The target is a PPOX class F420-dependent enzyme from Gammaproteobacteria.

Target sequence: MGRNQLSSAKYLSFATFRKNGKAVATPVWFAEEASVFYIFSASDAGKVKRLRHSGRSRIAACSATGKLMGEWVDTLAELIPDRDGEKEALAALRRKYGWQMWTTDFLSKLSGKIDKRAYIRVRVQSEAPSGQMNHG

Starting binder sequence: SLSVEEKVKKDIKQFRKELKELLNQLKPKLSRKPTVIAGYASAGALNYELAKKYGLSKKKRKEVMKILIKIVDEELKKLSN

Folding the sequences together gives this model.
Amino acid sequence: MGRNQLSSAKYLSFATFRKNGKAVATPVWFAEEASVFYIFSASDAGKVKRLRHSGRSRIAACSATGKLMGEWVDTLAELIPDRDGEKEALAALRRKYGWQMWTTDFLSKLSGKIDKRAYIRVRVQSEAPSGQMNHG
Amino acid sequence: SLSVEEKVKKDIKQFRKELKELLNQLKPKLSRKPTVIAGYASAGALNYELAKKYGLSKKKRKEVMKILIKIVDEELKKLSN
């Protein structure tokens, strides 16, 4: 799991999957709190459309341009449906990125896009033995 | 331990690095005008953040803002070339 790779990273490559199984990855800002990774995106982005069909995802530490700096980690992602969860995600992102997040929020408000965001909660799947199956 | 003045200088140094990165990320996605707005908005946002974090006087806030604006001007010039 490369925890120190993820915890020290400024960006994650966040991969989501098309119905045919093809991965699509993009670099994203993220904030990790209490073993949860928070991400945001435009509501009409492809990753948001894909997450409506499947929460299957992967993350890896990366550069600003998406060059991988660590191994892929299997994750489960969900679109945050409620206002309280969205506030939690935004607050986490603001704590990590500070003025950078403020600038981004400001630009989004000026363009009318601030209300057209989706927030995403991402959790690592493999904290237990690999293939976290229902063995009873 | 670091004085408030030393902590502010450290945060300003980090701002230049992070501003450069942010503006480079925005440059291929935005036209010049929104990129310029992002630069100056970032100076204002950091100035507010530092003033709250360290309890800066009015005089110190003005001094810091002049420094941040100069950094923004310099980094925006680099993008024009």

Every structure here is predicted, and every binding outcome is inferred from those structures rather than measured.

## Candidate 1: Ala45Val

Ala45, in the binder's second helix, rests against the target's Trp99 and Trp102. With valine in its place, predicted binding is greatly reduced, and the starting design remains the incumbent, the best design so far. No reliable bound arrangement emerges. Valine branches next to the backbone, which may suit neither the helix nor the space beside these tryptophans.

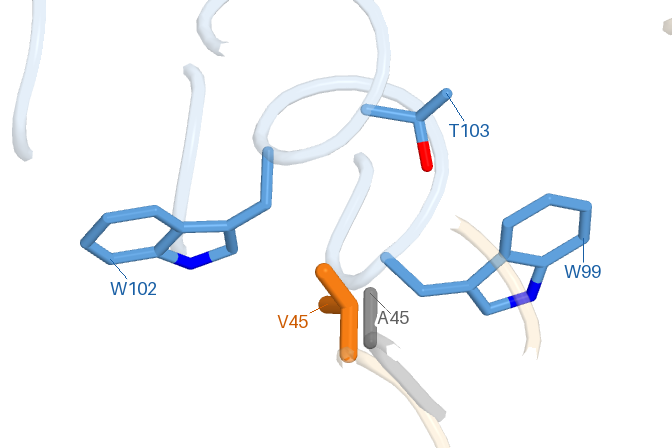
Ala45Val beside target Trp99, Trp102 and Thr103, with the old side chain gray, the new one orange and target residues blue. Only one of the repeated predictions is pictured each time, with dashes for its possible hydrogen bonds; a bond that most other predictions lack is treated as absent in the text.

## Candidate 2: Glu21Ser

Glu21, in the binder's first helix, forms a salt bridge with target Lys10 and both touches and hydrogen-bonds to target Tyr11. The serine variant is far inferior by the score and is set aside. Ser21 makes no lasting contact with the target. Short and uncharged, it probably gives up an attachment to this loop on which the starting design relies.

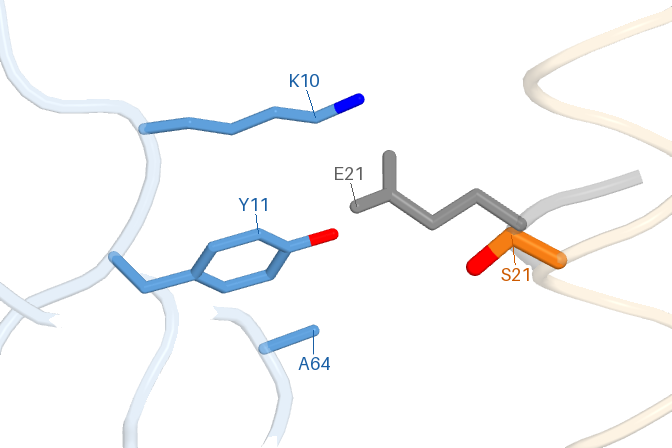
Glu21Ser with target Lys10, Tyr11 and Ala64.

## Candidate 3: Phe15Val/Leu19Ile

Both mutations fall in the binder's first helix, where Phe15 lies against target Trp99 and Leu19 only grazes it. Predicted affinity is much lower, so the incumbent stays. The variant cannot be placed on the target with confidence. Losing the aromatic ring could be responsible, as could putting two β-branched residues in a helix, but the mutations cannot be judged separately.

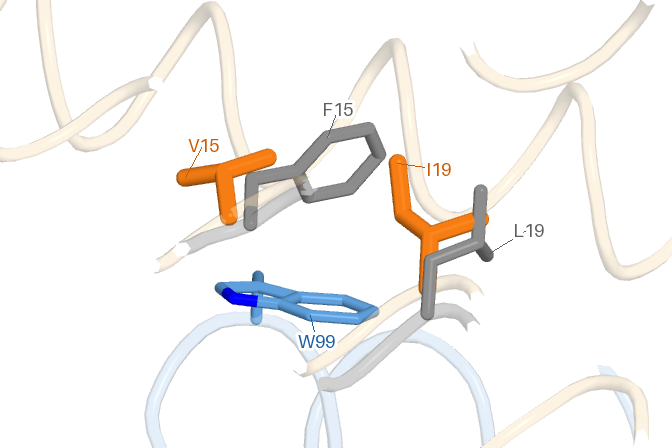
Phe15Val/Leu19Ile laid onto the incumbent's pose, near target Trp99.

## Candidate 4: Ala38Met

In the binder's second helix, Ala38 contacts target Leu107. The methionine variant is predicted to bind more weakly and is not kept. Met38 reaches target Thr103 as well as Leu107, and binder Leu22 gains a contact with target Trp29. These added contacts do not explain the decline; touching more of the target need not make a better design.

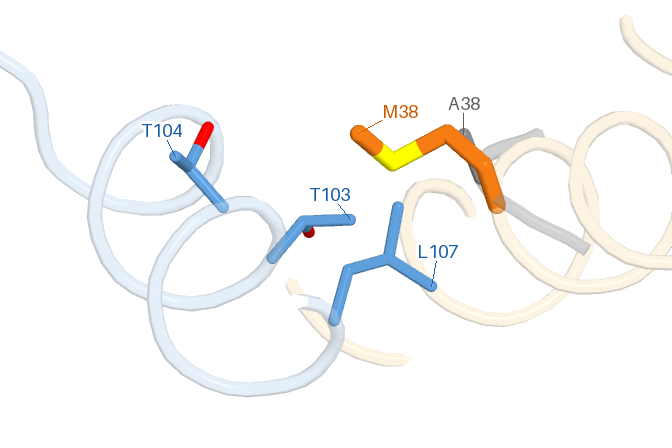
Ala38Met with target Thr103, Thr104 and Leu107.

## Candidate 5: Leu19Ala/Glu21Tyr

This pair shortens binder Leu19, at the fringe of target Trp99, and replaces binder Glu21, the partner of target Lys10 and Tyr11. Predicted binding is sharply reduced, leaving the incumbent in place. The modelled complex is too uncertain for its contacts to be read. Loss of the salt bridge is a plausible cause, as with Glu21Ser, though Leu19Ala may contribute.

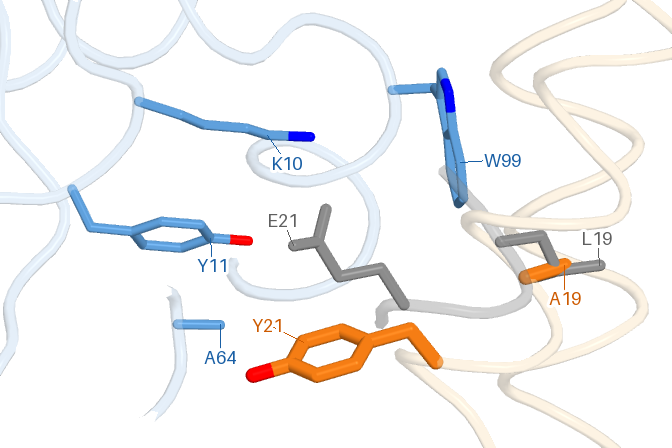
Leu19Ala/Glu21Tyr with target Lys10, Tyr11, Ala64 and Trp99.

## Candidate 6: Leu22Phe

Leu22, in the binder's first helix, sits against target Trp99 and Thr103. With phenylalanine here, predicted affinity is higher, and this candidate becomes the incumbent. Phe22 keeps both contacts and adds target Trp29 and Gln100. Its broad, flat ring probably fills the space between the two tryptophans more completely than leucine does.

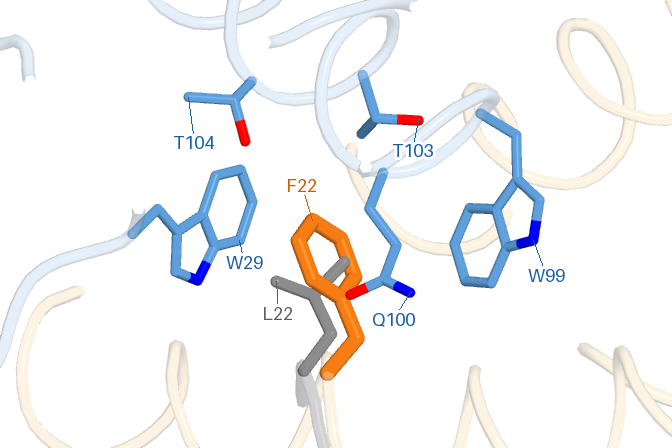
Leu22Phe among target Trp29, Trp99, Gln100 and Thr103.

## Candidate 7: Glu18Asp

In the new incumbent, Glu18 of the first helix touches target Trp99 and hydrogen-bonds to it. Aspartate, with the same charge and one less methylene group, proves superior by the score and is carried forward with Phe22. Asp18 stays against Trp99 but trades the hydrogen bond for a salt bridge with target Lys10, while binder Glu21 settles against target Tyr11 and Ala64. The shorter side chain appears to position its carboxylate better for the lysine.

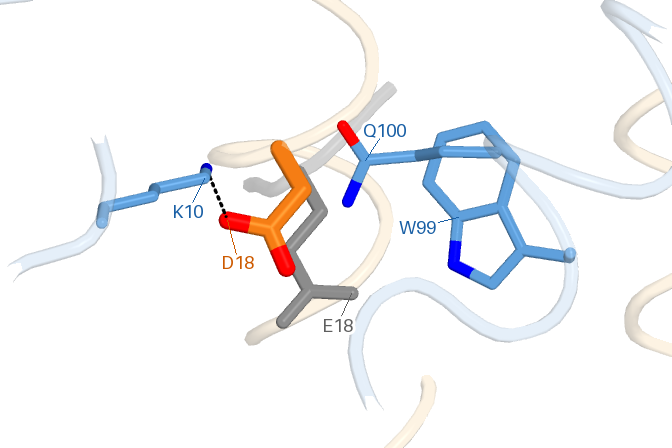
Glu18Asp with target Lys10, Trp99 and Gln100.

## Candidate 8: Phe22Asn

Binder Phe22 contacts target Trp29, Trp99, Gln100 and Thr103. When asparagine replaces it, the design is predicted to bind far more weakly, so phenylalanine stays. No dependable binding geometry is found. A small polar amide is presumably a poor substitute for a ring on this largely nonpolar surface.

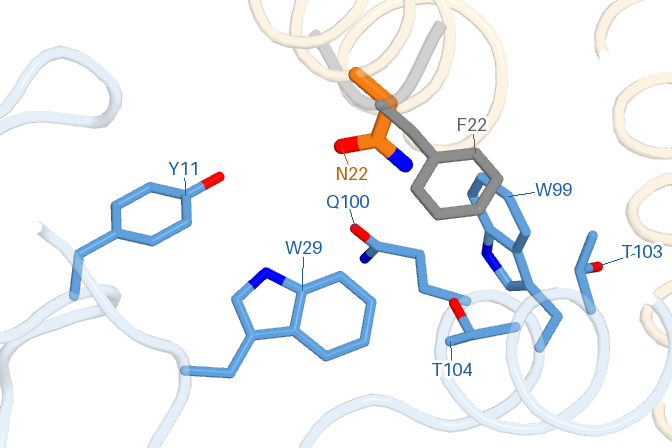
Phe22Asn laid onto the incumbent's pose, with target Trp29, Trp99, Gln100 and Thr103.

## Candidate 9: Pro34Glu/Ala45Arg

Two residues of the binder's second helix change: Pro34, which brushes target Leu107, and Ala45, which meets target Trp99 and Trp102. Predicted binding is improved, and both mutations enter the incumbent.

Glu34 is as marginal to the interface as the proline was, and Arg45 contacts the same two tryptophans. Binder Ala38 loses its contact with Leu107, and binder Glu49 its hydrogen bond to the Trp99 backbone. Arginine may lie favorably along the aromatic rings, or removing proline may steady the helix; neither mutation can be credited alone. Since arginine fits, valine's earlier difficulty seems more a matter of shape than size.

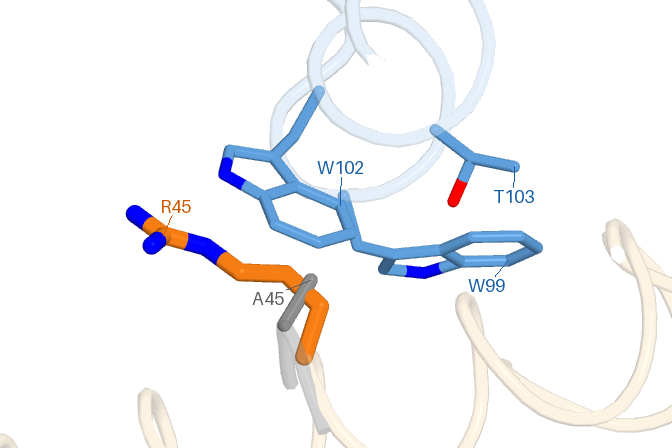
The Ala45Arg mutation beside target Trp99, Trp102 and Thr103.

## Candidate 10: Lys10Met

The binder's own Lys10, in its first helix, has no persistent contact with the target. Methionine leaves predicted binding essentially unchanged and is not adopted. Met10 also stays clear of the target, which is probably why removing this charge matters so little.

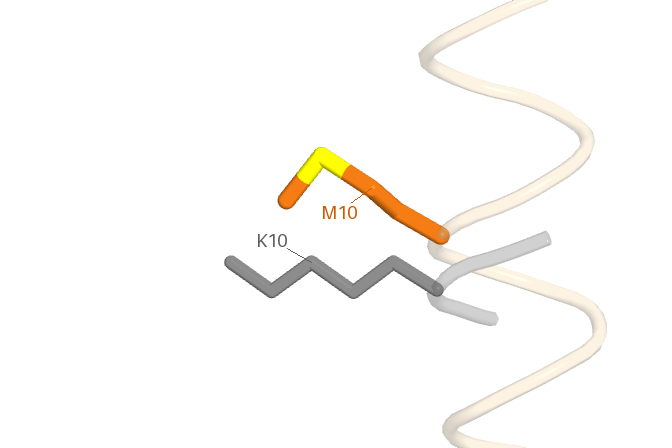
Lys10Met in the binder, with no target residue close enough to be drawn.

## Candidate 11: Glu21Val

Binder Glu21 now pairs with target Lys10, hydrogen-bonds to target Tyr11, and lies against both Tyr11 and target Ala64. The valine variant is about level by the score, and the incumbent stands. Val21 only skims Tyr11 and Ala64, and binder Leu46 loses contact with target Trp99. The contrast with Glu21Ser may reflect the changed background, since binder Asp18 now supplies its own salt bridge to Lys10. Serine and valine also differ, however, so this remains an inference.

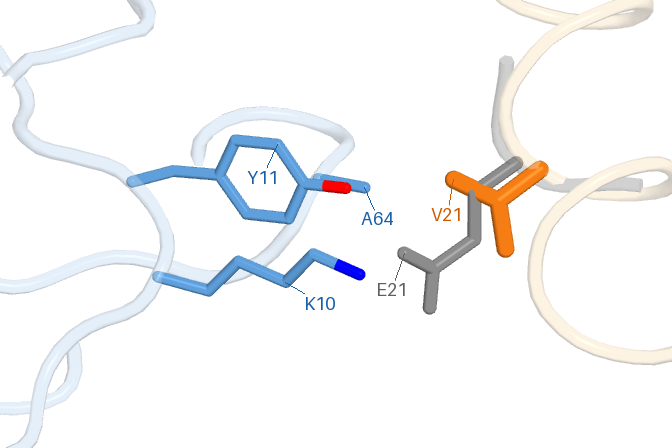
Glu21Val with target Lys10, Tyr11 and Ala64.

## Candidate 12: Phe15Ala/Glu21Arg

Here the binder loses the Phe15 ring that meets target Trp99 and reverses the charge of Glu21, which engages target Lys10, Tyr11 and Ala64. Predicted affinity is lower, and neither mutation is kept. Ala15 scarcely reaches Trp99. Arg21 still lies against Tyr11 and Ala64 but brings a positive charge close to the target's lysine. Lost packing, repulsion or both could account for the result.

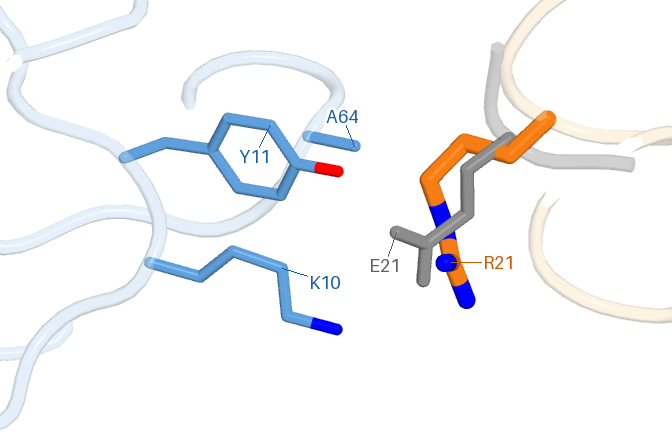
The Glu21Arg mutation with target Lys10, Tyr11 and Ala64.

## Candidate 13: Ala41Leu/Leu46Trp

Both mutations enlarge side chains in the binder's second helix, where Ala41 touches target Phe106 and Leu46 touches target Trp99. Predicted affinity is about the same, so the incumbent is retained. Leu41 reaches target Trp102 in addition to Phe106, and Trp46 stays on Trp99. The interface seems to accommodate the extra bulk without profiting from it, although opposing effects could cancel.

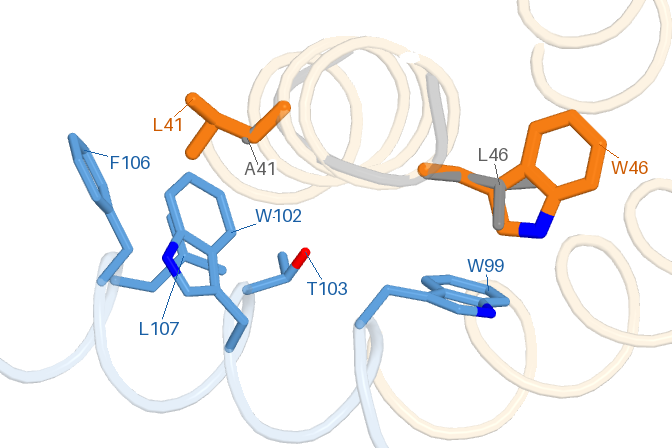
Ala41Leu/Leu46Trp with target Trp99, Trp102 and Phe106.

## Candidate 14: Leu46Ile

Binder Leu46, next to target Trp99, is now exchanged for its isomer alone. The score shows no real difference, and leucine stays. Ile46 preserves the contact, suggesting that this position accepts nonpolar side chains of more than one shape.

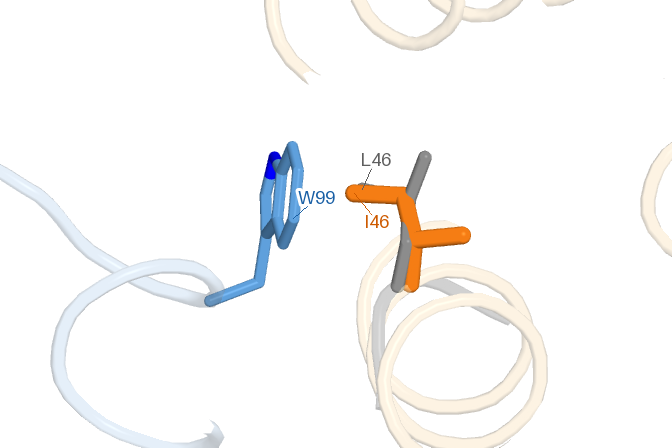
Leu46Ile beside target Trp99.

## Candidate 15: Leu19Phe

In the incumbent, Leu19 rests against target Trp99. With phenylalanine, predicted binding is effectively unchanged, and the mutation is not carried forward. Phe19 holds the same contact, while binder Ala38 regains target Leu107. Unlike the same substitution at binder position 22, this one reaches no new partner, which may be why it offers no advantage.

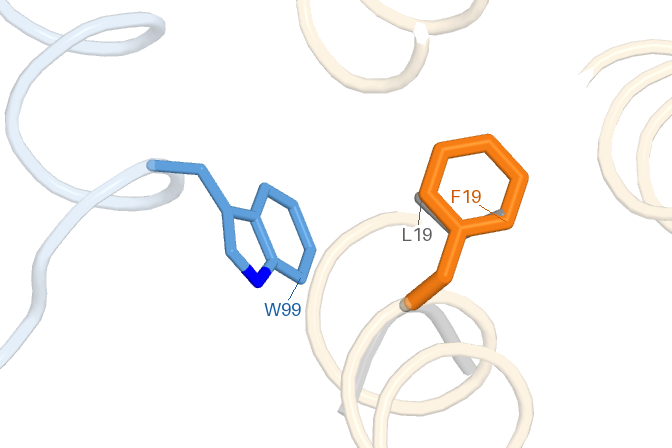
Leu19Phe beside target Trp99.

## Candidate 16: Asp18Tyr/Gln25Ile

Binder Asp18 forms a salt bridge with target Lys10 and touches target Trp99. Further along the same helix, Gln25 lies against target Tyr11 and hydrogen-bonds to target Trp29. Replacing both gives a candidate that is inferior by the score, and the incumbent holds. Tyr18 contacts Lys10 and Trp99 but cannot form the salt bridge, while Ile25 loses the hydrogen bond and only grazes target Tyr11 and Ala64. Either missing polar interaction could underlie the decline.

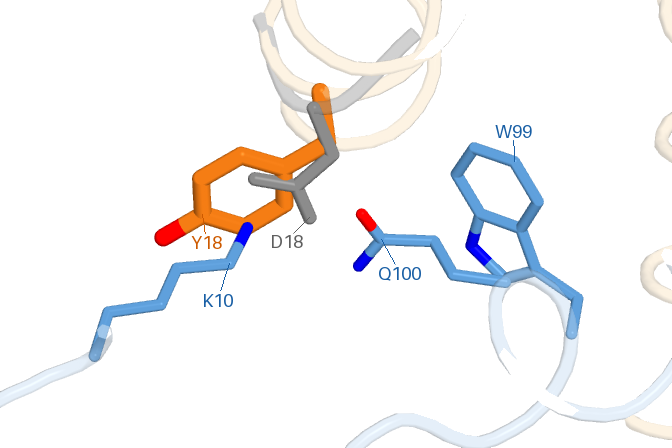
The Asp18Tyr mutation with target Lys10, Trp99 and Gln100.

## Candidate 17: Phe22Ala

This mutation removes the ring with which binder Phe22 meets target Trp29, Trp99, Gln100 and Thr103. Predicted binding is greatly reduced, and phenylalanine is retained. Ala22 has no consistent target contact. Binder Asp18 gains target Gln100 and binder Ala38 gains target Leu107, but these evidently do not compensate. Together with the leucine and asparagine variants, this suggests that position 22 needs a large nonpolar side chain.

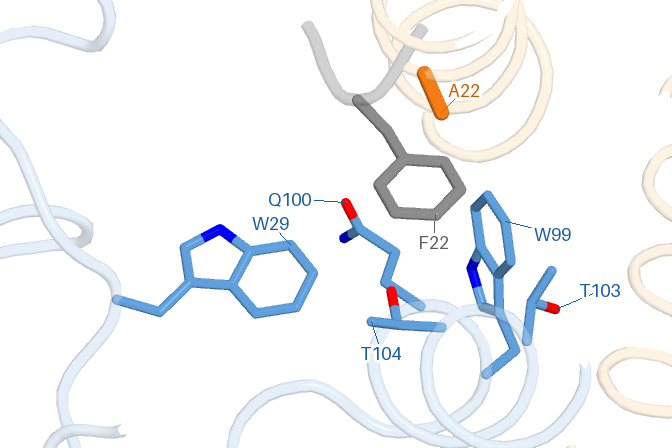
Phe22Ala among target Trp29, Trp99, Gln100 and Thr103.

## The resulting design

The best design overall is candidate 9, which carries Glu18Asp/Leu22Phe/Pro34Glu/Ala45Arg relative to the start. It is predicted to bind far more tightly than the starting design, and its interface is modelled with confidence.

Final binder sequence: SLSVEEKVKKDIKQFRKDLKEFLNQLKPKLSRKETVIAGYASAGRLNYELAKKYGLSKKKRKEVMKILIKIVDEELKKLSN

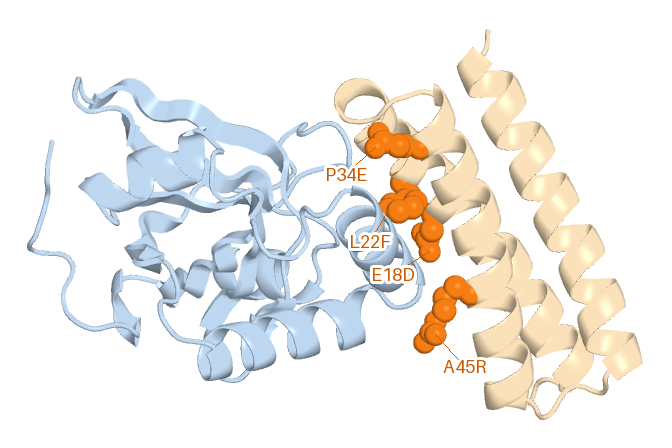
The whole final complex, with the target pale blue, the binder pale orange and the side chains that differ from the start as orange spheres.

## What this target wants from a binder

The predictions favor a binder whose two contacting helices surround target Trp99, here with Phe15, Asp18, Leu19, Phe22, Ser42, Arg45, Leu46 and Glu49. The clearest preference is at binder position 22, where an aromatic ring spans target Trp29 and Trp99: phenylalanine ranks above leucine and far above asparagine or alanine. Along the target helix, binder Ser42 hydrogen-bonds to Thr103 and binder Ala41 meets Phe106, though neither binder residue is varied alone.

At the target loop bearing Lys10 and Tyr11, the predictions favor negative charge. Aspartate is preferred to glutamate at binder position 18, and binder Glu21 appears to matter most when Asp18 is absent. Binder Gln25 adds a hydrogen bond to target Trp29. At binder position 45, arginine is favored in combination with Glu34, whereas valine is strongly disfavored.

The predictions also argue against methionine at binder position 38. On the less direct evidence of paired mutations, they discourage shrinking binder Phe15, placing a positive charge near target Lys10, and replacing binder Asp18 and Gln25 with tyrosine and isoleucine. Binder positions 19, 41 and 46 tolerate some other nonpolar side chains, but extra bulk there brings no predicted gain.